A binder for this site on a thioredoxin domain-containing protein from Paniceae has to cover a chemically mixed surface, where a tryptophan and several small nonpolar side chains lie among backbone polar groups and charges of both signs. The effects reported here come from computed structures and computed outcomes, not measurements, and real binding may differ.

Target sequence: MGCCGSSAVDDEEHLDYSAGKVTIIPDLRCWELKLNEASELGQTVVVKFSATWCGPCRNAAPVFAELSLKHSDLLFMSIDVDELPELVTQFDVRATPTFIFMRDKKEIDKLVGGNQEDLQKKFDPYCQQN

The starting design is a 64-residue helical minibinder: SSEEEFFKLLYRKFRKYERLIRENPDKAEAILNAFFRYLDEEFGDKHEQLFEFRRIIREYLGLR

Modelled complex:
């Protein structure tokens, strides 16, 4: 079920995506379901690998949320690296934040780090794909 | 190597937090996050090493 957190629901380290349409992925089942849905719709997926202890991840969260509204034809997802280490291994994530772009369940692009200009520039080609 | 020396430093710093975790096991995640927040502020330019260290420490502590 949705965003039902654990008993240690984030205090002051919460990654705040509430200003946008970012889907928080809590487990592998949800991951597979969302990727299947996006693939069926031909939808590009943007995945942010994050950690609550990581300052750059916290700074990037509102920018990521804003981008999700600006690029509403893309599916924006957030993965906590401590909750889903299997995906960290699968995508060879070695730093947070890391942004993975996906199409048809396959990685098509990757951005490592929280530089906000670099993140915004990654979306230039997707604005022009229409 | 300088990476090995850095990890030795991190383990030395971790010892105090490990004691706190052992004394407060129900707060292990919060204590560990506070420690890594400190490390990120101090050694943010070495984030890849901090990321690797956190995975090692979580496995050592039996956390996911």
């Amino acid at each position: 079920m949705g965003c039902c957190g654990s008993s240690a629901v984030d205090d002051e380290e919460h990654l705040d995506y509430s200003a946008g349409k970012v889907t928080i992925i809590p487990d592998l089942r949800c991951w597979e379901l969302k990727l299947n849905e996006a693939s069926e719709l031909g939808q590009t997926v943007v995945v942010k690998f994050s950690a609550t202890w990581c300052g750059p991840c916290r700074n990037a969260a509102p920018v990521f949320a804003e981008l999700s509204l600006k690029h509403s034809d893309l599916l924006f997802m957030s993965i906590d690296v401590d909750e889903l280490p299997e995906l960290v291994t699968q995508f060879d994530v070695r730093a947070t934040p890391t942004f993975i772009f996906m199409r048809d369940k396959k990685e098509i692009d990757k951005l490592v780090g929280g530089n906000q200009e670099d993140l915004q520039k990654k979306f230039d080609p997707y604005c022009q794909q229409n | 190597s300088s990476e090995e020396e850095f990890f030795k430093l991190l383990y030395r710093k971790f010892r105090k937090y490990e004691r706190l975790i052992r004394e407060n096991p129900d707060k292990a995640e919060a204590i560990l996050n506070a420690f890594f927040r400190y490390l990120d502020e101090e050694f943010g330019d070495k984030h890849e090493q901090l990321f690797e260290f956190r995975r090692i420490i979580r496995e050592y502590l039996g956390l996911r």

Each mutant is compared with the template, the best design up to that point. Mutations always refer to the binder, whose second and third helices face the target.

Asp40Glu with His47Arg reduces predicted binding. In the template, binder Asp40 hydrogen-bonds to the backbone of target Gly55, while binder His47 lies against target Trp53, Cys54, Ala95 and Thr96 and hydrogen-bonds to the last. The mutant has no reliable pose. Longer charged side chains may fit poorly so close to the target backbone.

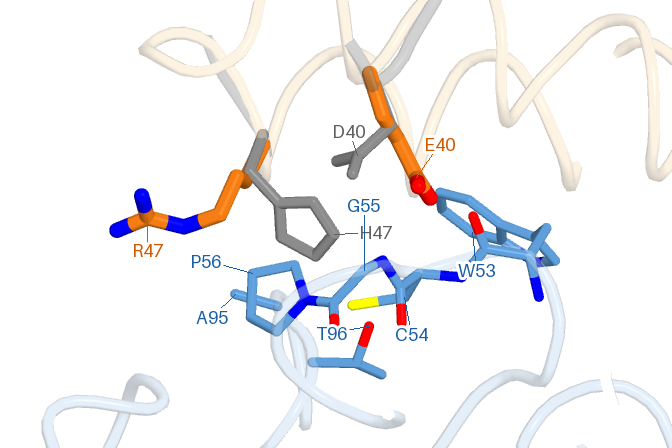
Asp40Glu and His47Arg overlaid on the template pose near target Trp53, Gly55 and Thr96, with old side chains gray, new ones orange and target residues blue. These views use one predicted model apiece and draw its polar contacts as dashes; the text goes by what most predictions agree on, which may be fewer bonds.

Phe51Asn with Arg55Gln makes predicted binding much weaker, and the model cannot place the binder with confidence. Binder Phe51 normally rests on target Val81, Val88, Val93, Arg94, Ala95 and Thr96, whereas binder Arg55 only grazes the surface. A small amide is probably a poor replacement for the ring on this largely nonpolar patch.

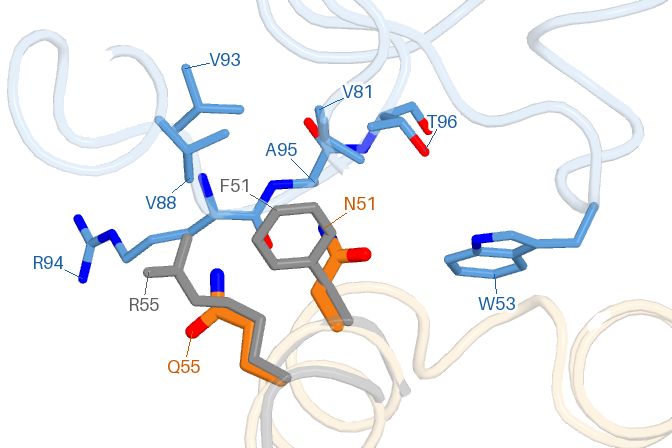
Phe51Asn and Arg55Gln overlaid on the template pose near target Val81, Val88 and Val93.

With Arg37Glu and Arg55Met, predicted affinity falls and the pose becomes uncertain. Binder Arg37 lies against target Trp53 and forms a salt bridge with target Glu13, so reversing its charge could turn attraction into repulsion.

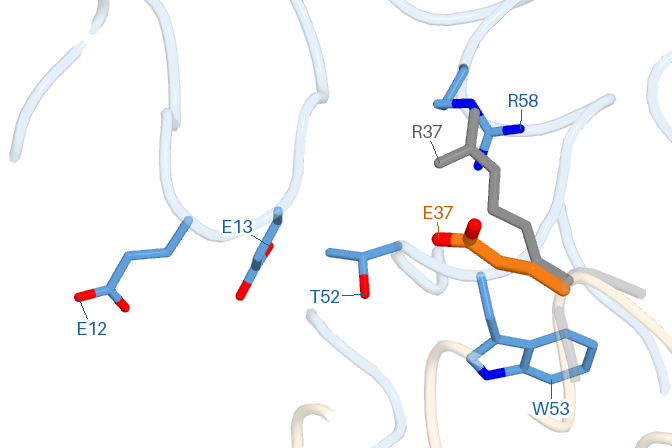
Arg37Glu near target Glu12, Glu13 and Trp53.

Asn33Asp leaves predicted binding essentially unchanged. Binder Asn33 makes only glancing contact with target Glu13, Thr52 and Trp53. The aspartate brings a like charge near target Asp82, apparently at little cost.

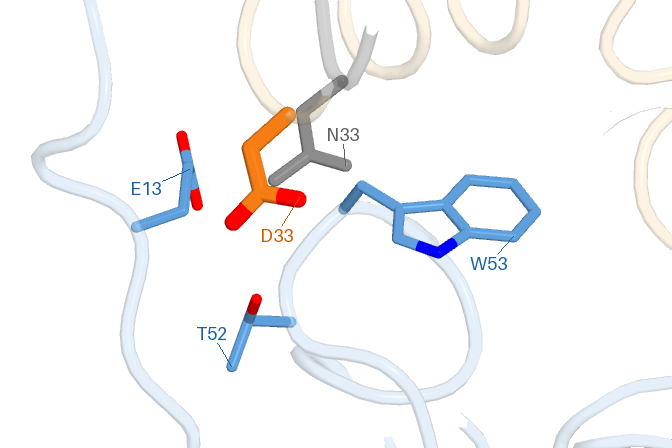
Asn33Asp near target Glu13, Thr52 and Trp53.

The Phe36Tyr, Arg37Leu mutant ranks worse and lacks a dependable pose. Both original side chains contact target Trp53. Leucine cannot keep the salt bridge to target Glu13, and tyrosine adds a hydroxyl beside the indole, so either could be responsible.

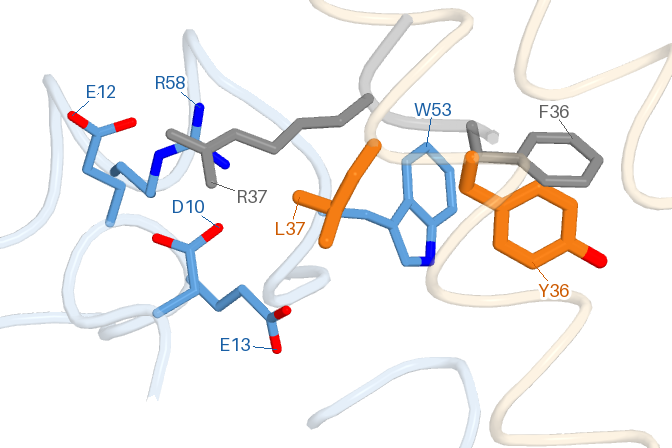
Phe36Tyr and Arg37Leu near target Glu13 and Trp53.

Combining Ala34His, His47Trp, Phe51Gln and Arg58Lys is expected to give a much weaker binder, with no trustworthy pose. Binder Ala34 has no stable contact, but the other mutations enlarge the residue beside target Thr96, remove the ring from the valine patch and alter a salt bridge to target Asp82. Their effects cannot be separated.

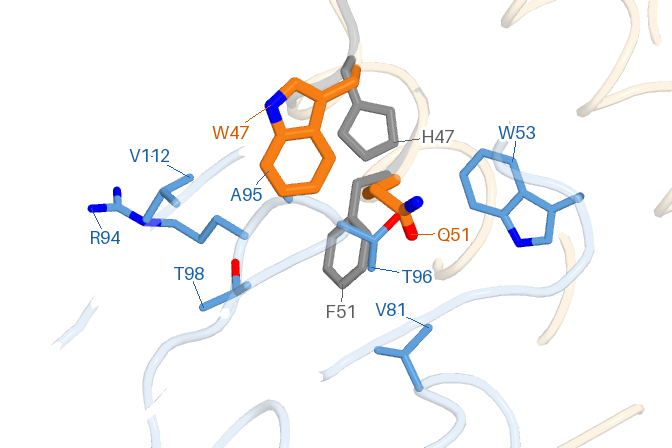
His47Trp and Phe51Gln overlaid on the template pose near target Trp53, Val81 and Thr96.

Arg64Lys has no appreciable effect on predicted affinity. The binder's terminal arginine brushes target Asp82, Pro85 and Glu86, while the lysine forms a salt bridge and a backbone hydrogen bond with target Glu83. Such pairings at an exposed chain end may be worth little.

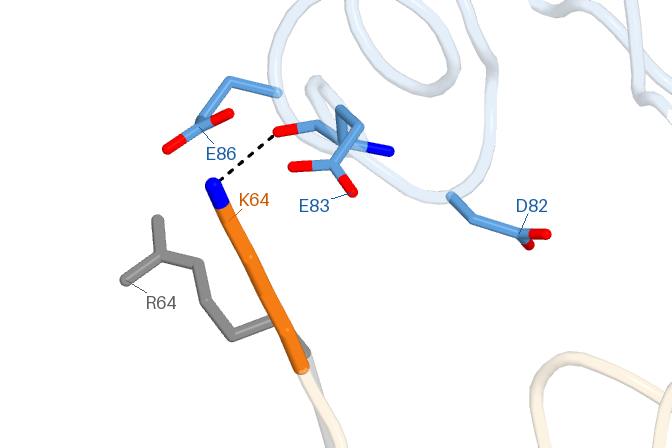
Arg64Lys near target Asp82, Glu83 and Glu86.

Predicted affinity falls sharply with Arg37Glu, Asp40Ile, Glu48Ile and Arg58Val, and the binder's placement is unresolved. The new side chains cannot reproduce the salt bridges to target Glu13 and Asp82 or the hydrogen bond to target Gly55, which plausibly explains the decline. Binder Glu48 has only marginal contact to lose.

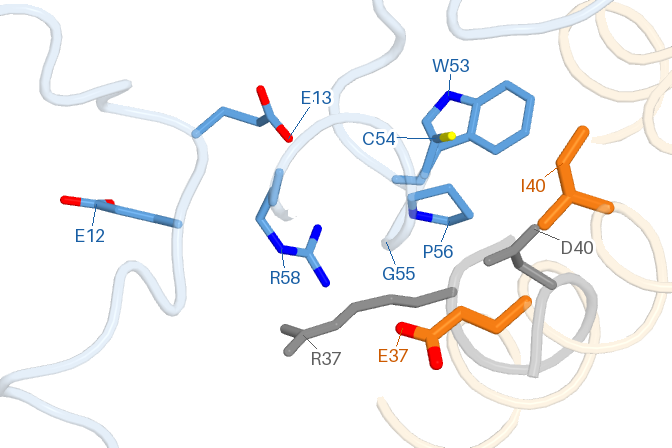
Arg37Glu and Asp40Ile near target Glu13, Trp53 and Gly55.

Phe51Leu with Arg58Asp ranks far worse, again without a reliable pose. Leucine is nonpolar but offers the valine patch less surface than phenylalanine, and aspartate puts a negative charge where binder Arg58 pairs with target Asp82. Both may contribute.

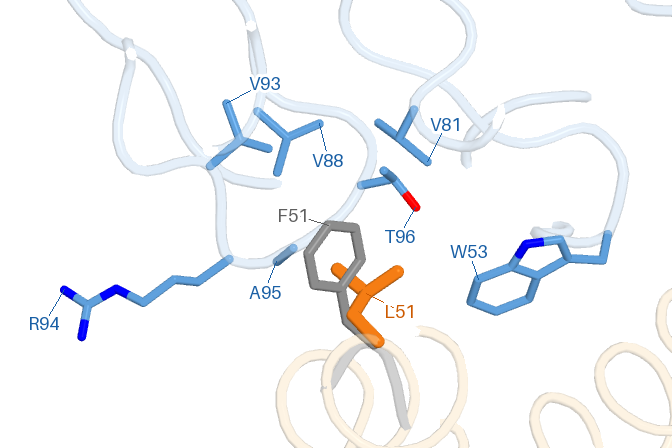
Phe51Leu overlaid on the template pose near target Val81, Val88 and Val93.

Asp40Ser, Glu41Asp, Phe51Ala and Arg54Asn together greatly reduce predicted binding and leave the pose in doubt. Alanine would leave most of the valine patch uncovered, a likely cause, although binder Arg54 also gives up its salt bridge to target Asp82.

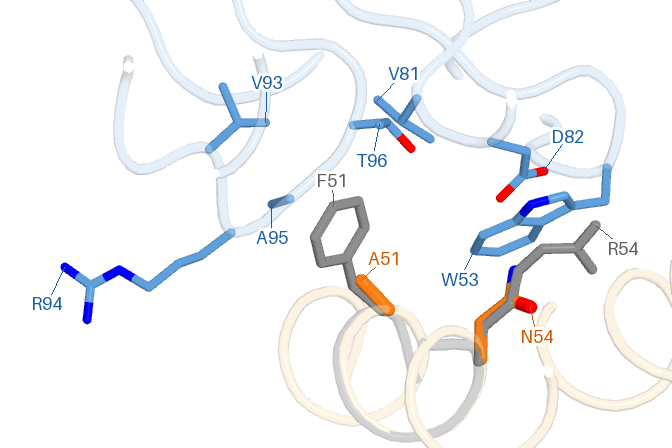
Phe51Ala and Arg54Asn overlaid on the template pose near target Trp53, Val81 and Asp82.

Asn33Gln improves predicted binding and becomes the template. One methylene longer than the loosely touching asparagine, the glutamine hydrogen-bonds to target Thr52 and Asp82. The pose also shifts: binder His47 gains contact with target Pro56 and loses it with target Trp53, Ala95 and the Thr96 backbone. Binder Arg54 gains a hydrogen bond to the target Val81 backbone, and binder Glu29 approaches the like charge of target Asp82. The benefit may reflect this repositioning as well as the glutamine's own bonds.

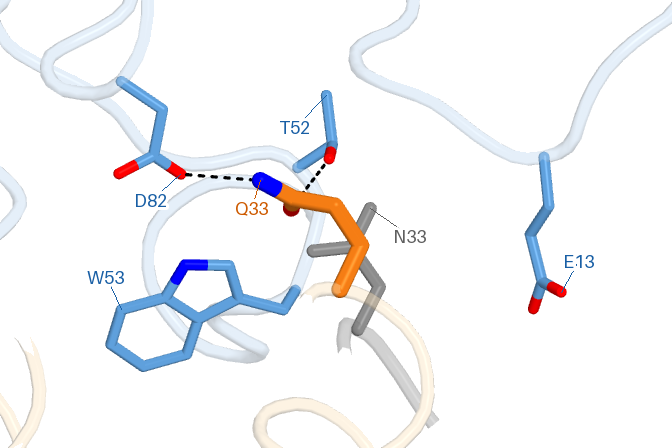
Asn33Gln near target Thr52, Trp53 and Asp82.

Gln33Arg with Phe51Val makes predicted binding far weaker, and no convincing pose emerges. The amide that bonds to target Thr52 and Asp82 is replaced, and a short, branched valine probably cannot span the patch that binder Phe51 covers.

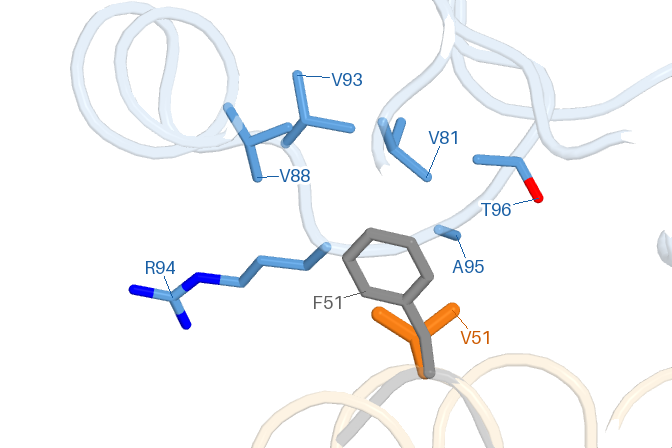
Phe51Val overlaid on the template pose near target Val81, Val88 and Val93.

Predicted affinity rises substantially with Phe36Met and Arg54Asn, and both are carried forward. Methionine keeps the contact that phenylalanine makes with target Trp53. Asparagine trades the arginine's salt bridge to target Asp82 and its contacts with target Val81 for a hydrogen bond to Asp82 and packing against Trp53. A flexible thioether and a compact amide may fit around the indole more closely, though neither is tested alone. The gain also suggests that Arg54Asn is not the main liability in the earlier mutant containing Phe51Ala.

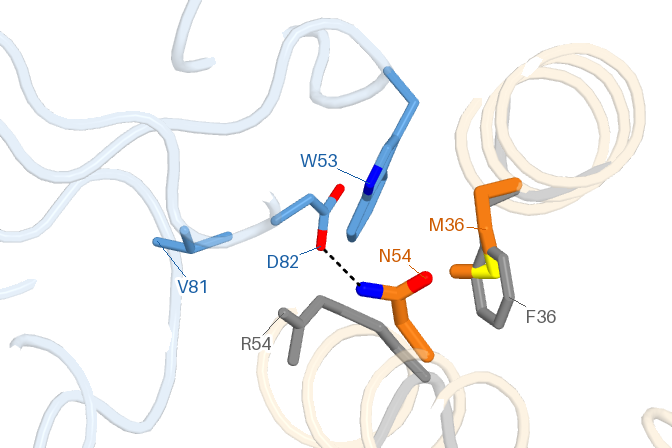
Phe36Met and Arg54Asn near target Trp53, Val81 and Asp82.

The mutant with Glu48Arg, Phe51Tyr, Asn54Thr and Arg55Lys ranks far worse and cannot be placed reliably. Tyrosine keeps the ring but brings a hydroxyl to the nonpolar patch, and threonine may be too short to retain the hydrogen bond to target Asp82. Binder positions 48 and 55 have had little contact and seem less likely causes.

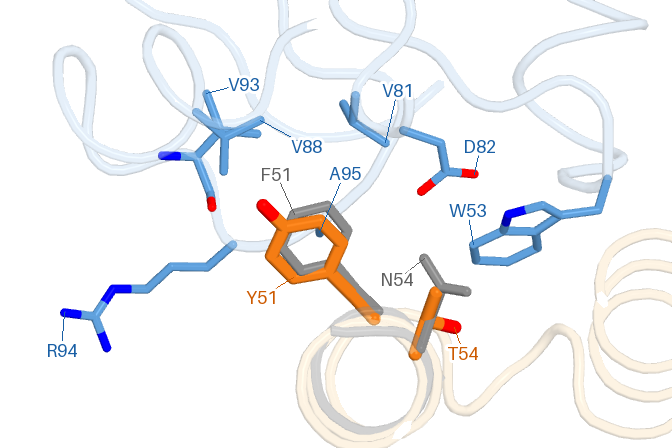
Phe51Tyr and Asn54Thr overlaid on the template pose near target Val81, Asp82 and Val93.

Glu52Lys with Arg55Gln is expected to be a weaker binder. Neither original residue contacts the target steadily, and the new glutamine only skims target Val88. Binder Arg58 loses a hydrogen bond to the target Asp82 backbone, while binder Arg64 gains a salt bridge to target Glu83. These contacts do not clearly explain the decline.

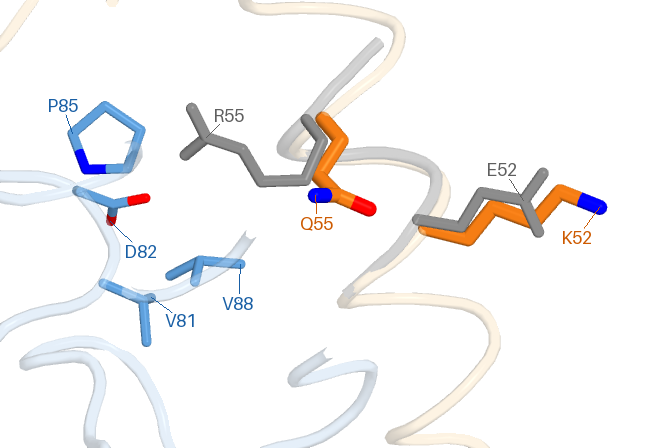
Glu52Lys and Arg55Gln near target Asp82, Pro85 and Val88.

With Asp40Ser and Glu41Asp, predicted binding is about the same, and the template stands. Serine preserves the hydrogen bond to the target Gly55 backbone and packs against target Trp53 instead of Cys54, so a charge seems unnecessary here. Binder Asp41, unlike the glutamate, forms a salt bridge with target Arg58, without evident net benefit.

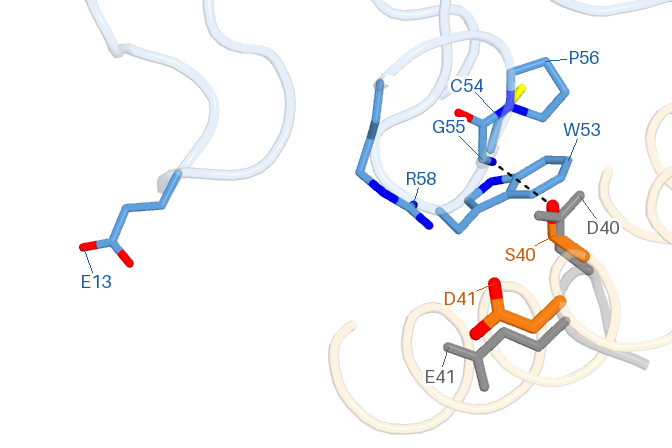
Asp40Ser and Glu41Asp near target Trp53, Gly55 and Arg58.

Gln33Lys, Leu50Met, Arg55Tyr and Arg58Lys lower predicted affinity greatly. Binder Lys33 loses the hydrogen bonds to target Thr52 and Asp82. Binder Lys58 keeps the salt bridge to Asp82 but not the arginine's packing or backbone hydrogen bond, and binder Arg64 loses its bonds to target Glu83 and Glu86. Closer contact between binder Met50 and target Trp53, and a light touch of binder Tyr55 on target Pro85, apparently cannot offset this thinner polar network.

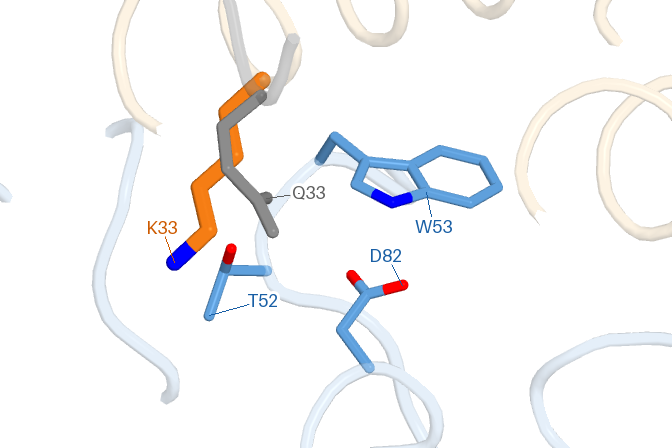
Gln33Lys near target Thr52, Trp53 and Asp82.

Arg12Glu leaves predicted binding effectively unchanged. The position lies on the binder's first helix, where neither side chain makes lasting contact with the target.

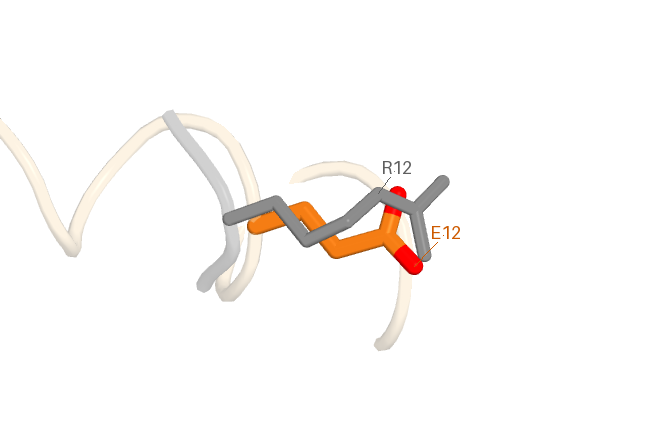
Arg12Glu, with no target residue close enough to be drawn.

Predicted binding is stronger with Gln33Asn, Asp40Ser, Glu41Asp and His47Met, and this mutant becomes the template. Where binder His47 contacts only target Pro56, methionine packs against target Trp53, Cys54 and Pro56. Binder Ser40 and Asp41 again engage target Gly55 and Arg58. The restored Asn33 gives up the glutamine's hydrogen bonds, binder Arg58 loses its backbone hydrogen bond, and binder Glu29 now lies near target Glu83 rather than Asp82. Because the mutations at 40 and 41 are neutral as a pair, the methionine's broader nonpolar contact is a plausible source of the gain, but it is not isolated.

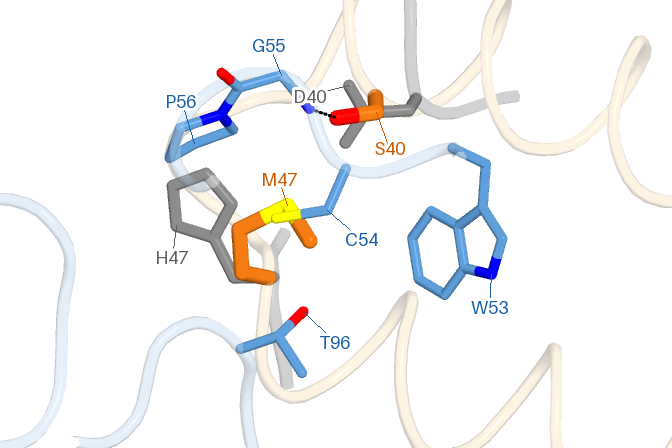
Asp40Ser and His47Met near target Trp53, Cys54, Gly55 and Pro56.

This mutant is the best design overall. It ranks far better than the start, has a confidently predicted interface and retains Phe36Met, Asp40Ser, Glu41Asp, His47Met and Arg54Asn.

Final sequence: SSEEEFFKLLYRKFRKYERLIRENPDKAEAILNAFMRYLSDEFGDKMEQLFEFNRIIREYLGLR

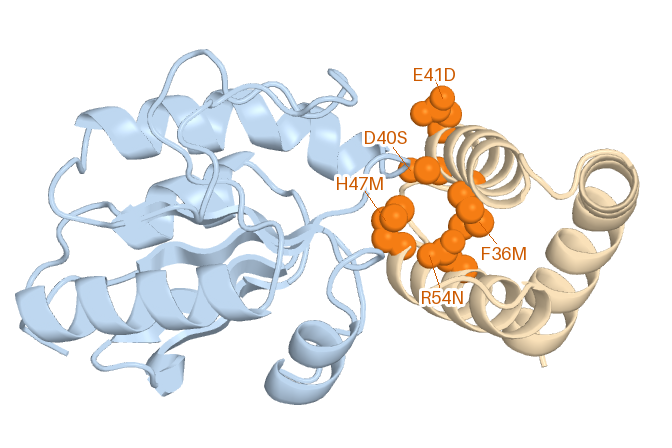
The final complex, with the target pale blue, the binder pale orange and side chains that differ from the start shown as orange spheres.

The predictions favor a binder that surrounds target Trp53 and covers the neighboring valine patch. Phenylalanine is preferred at binder position 51: every mutant that replaces it ranks far worse, although each carries other mutations. Around the tryptophan, the favored combination is flexible, nonpolar methionine at binder positions 36 and 47, a small hydrogen-bond donor at 40 for the target Gly55 backbone, and a compact amide at 54 for target Asp82. Arginine is favored at binder position 58, paired with target Asp82, and at 37, which in the final design contacts target His14 and Trp53 despite the nearby positive charge of target Arg58. Binder position 33 accepts either asparagine or glutamine, depending on its surroundings.

On the evidence of combined mutations, the changes to avoid are smaller or more polar residues at binder position 51, arginine or tryptophan at 47, and loss of arginine at 37 or 58. New peripheral salt bridges, such as those from binder positions 41 and 64, bring no clear predicted gain by themselves.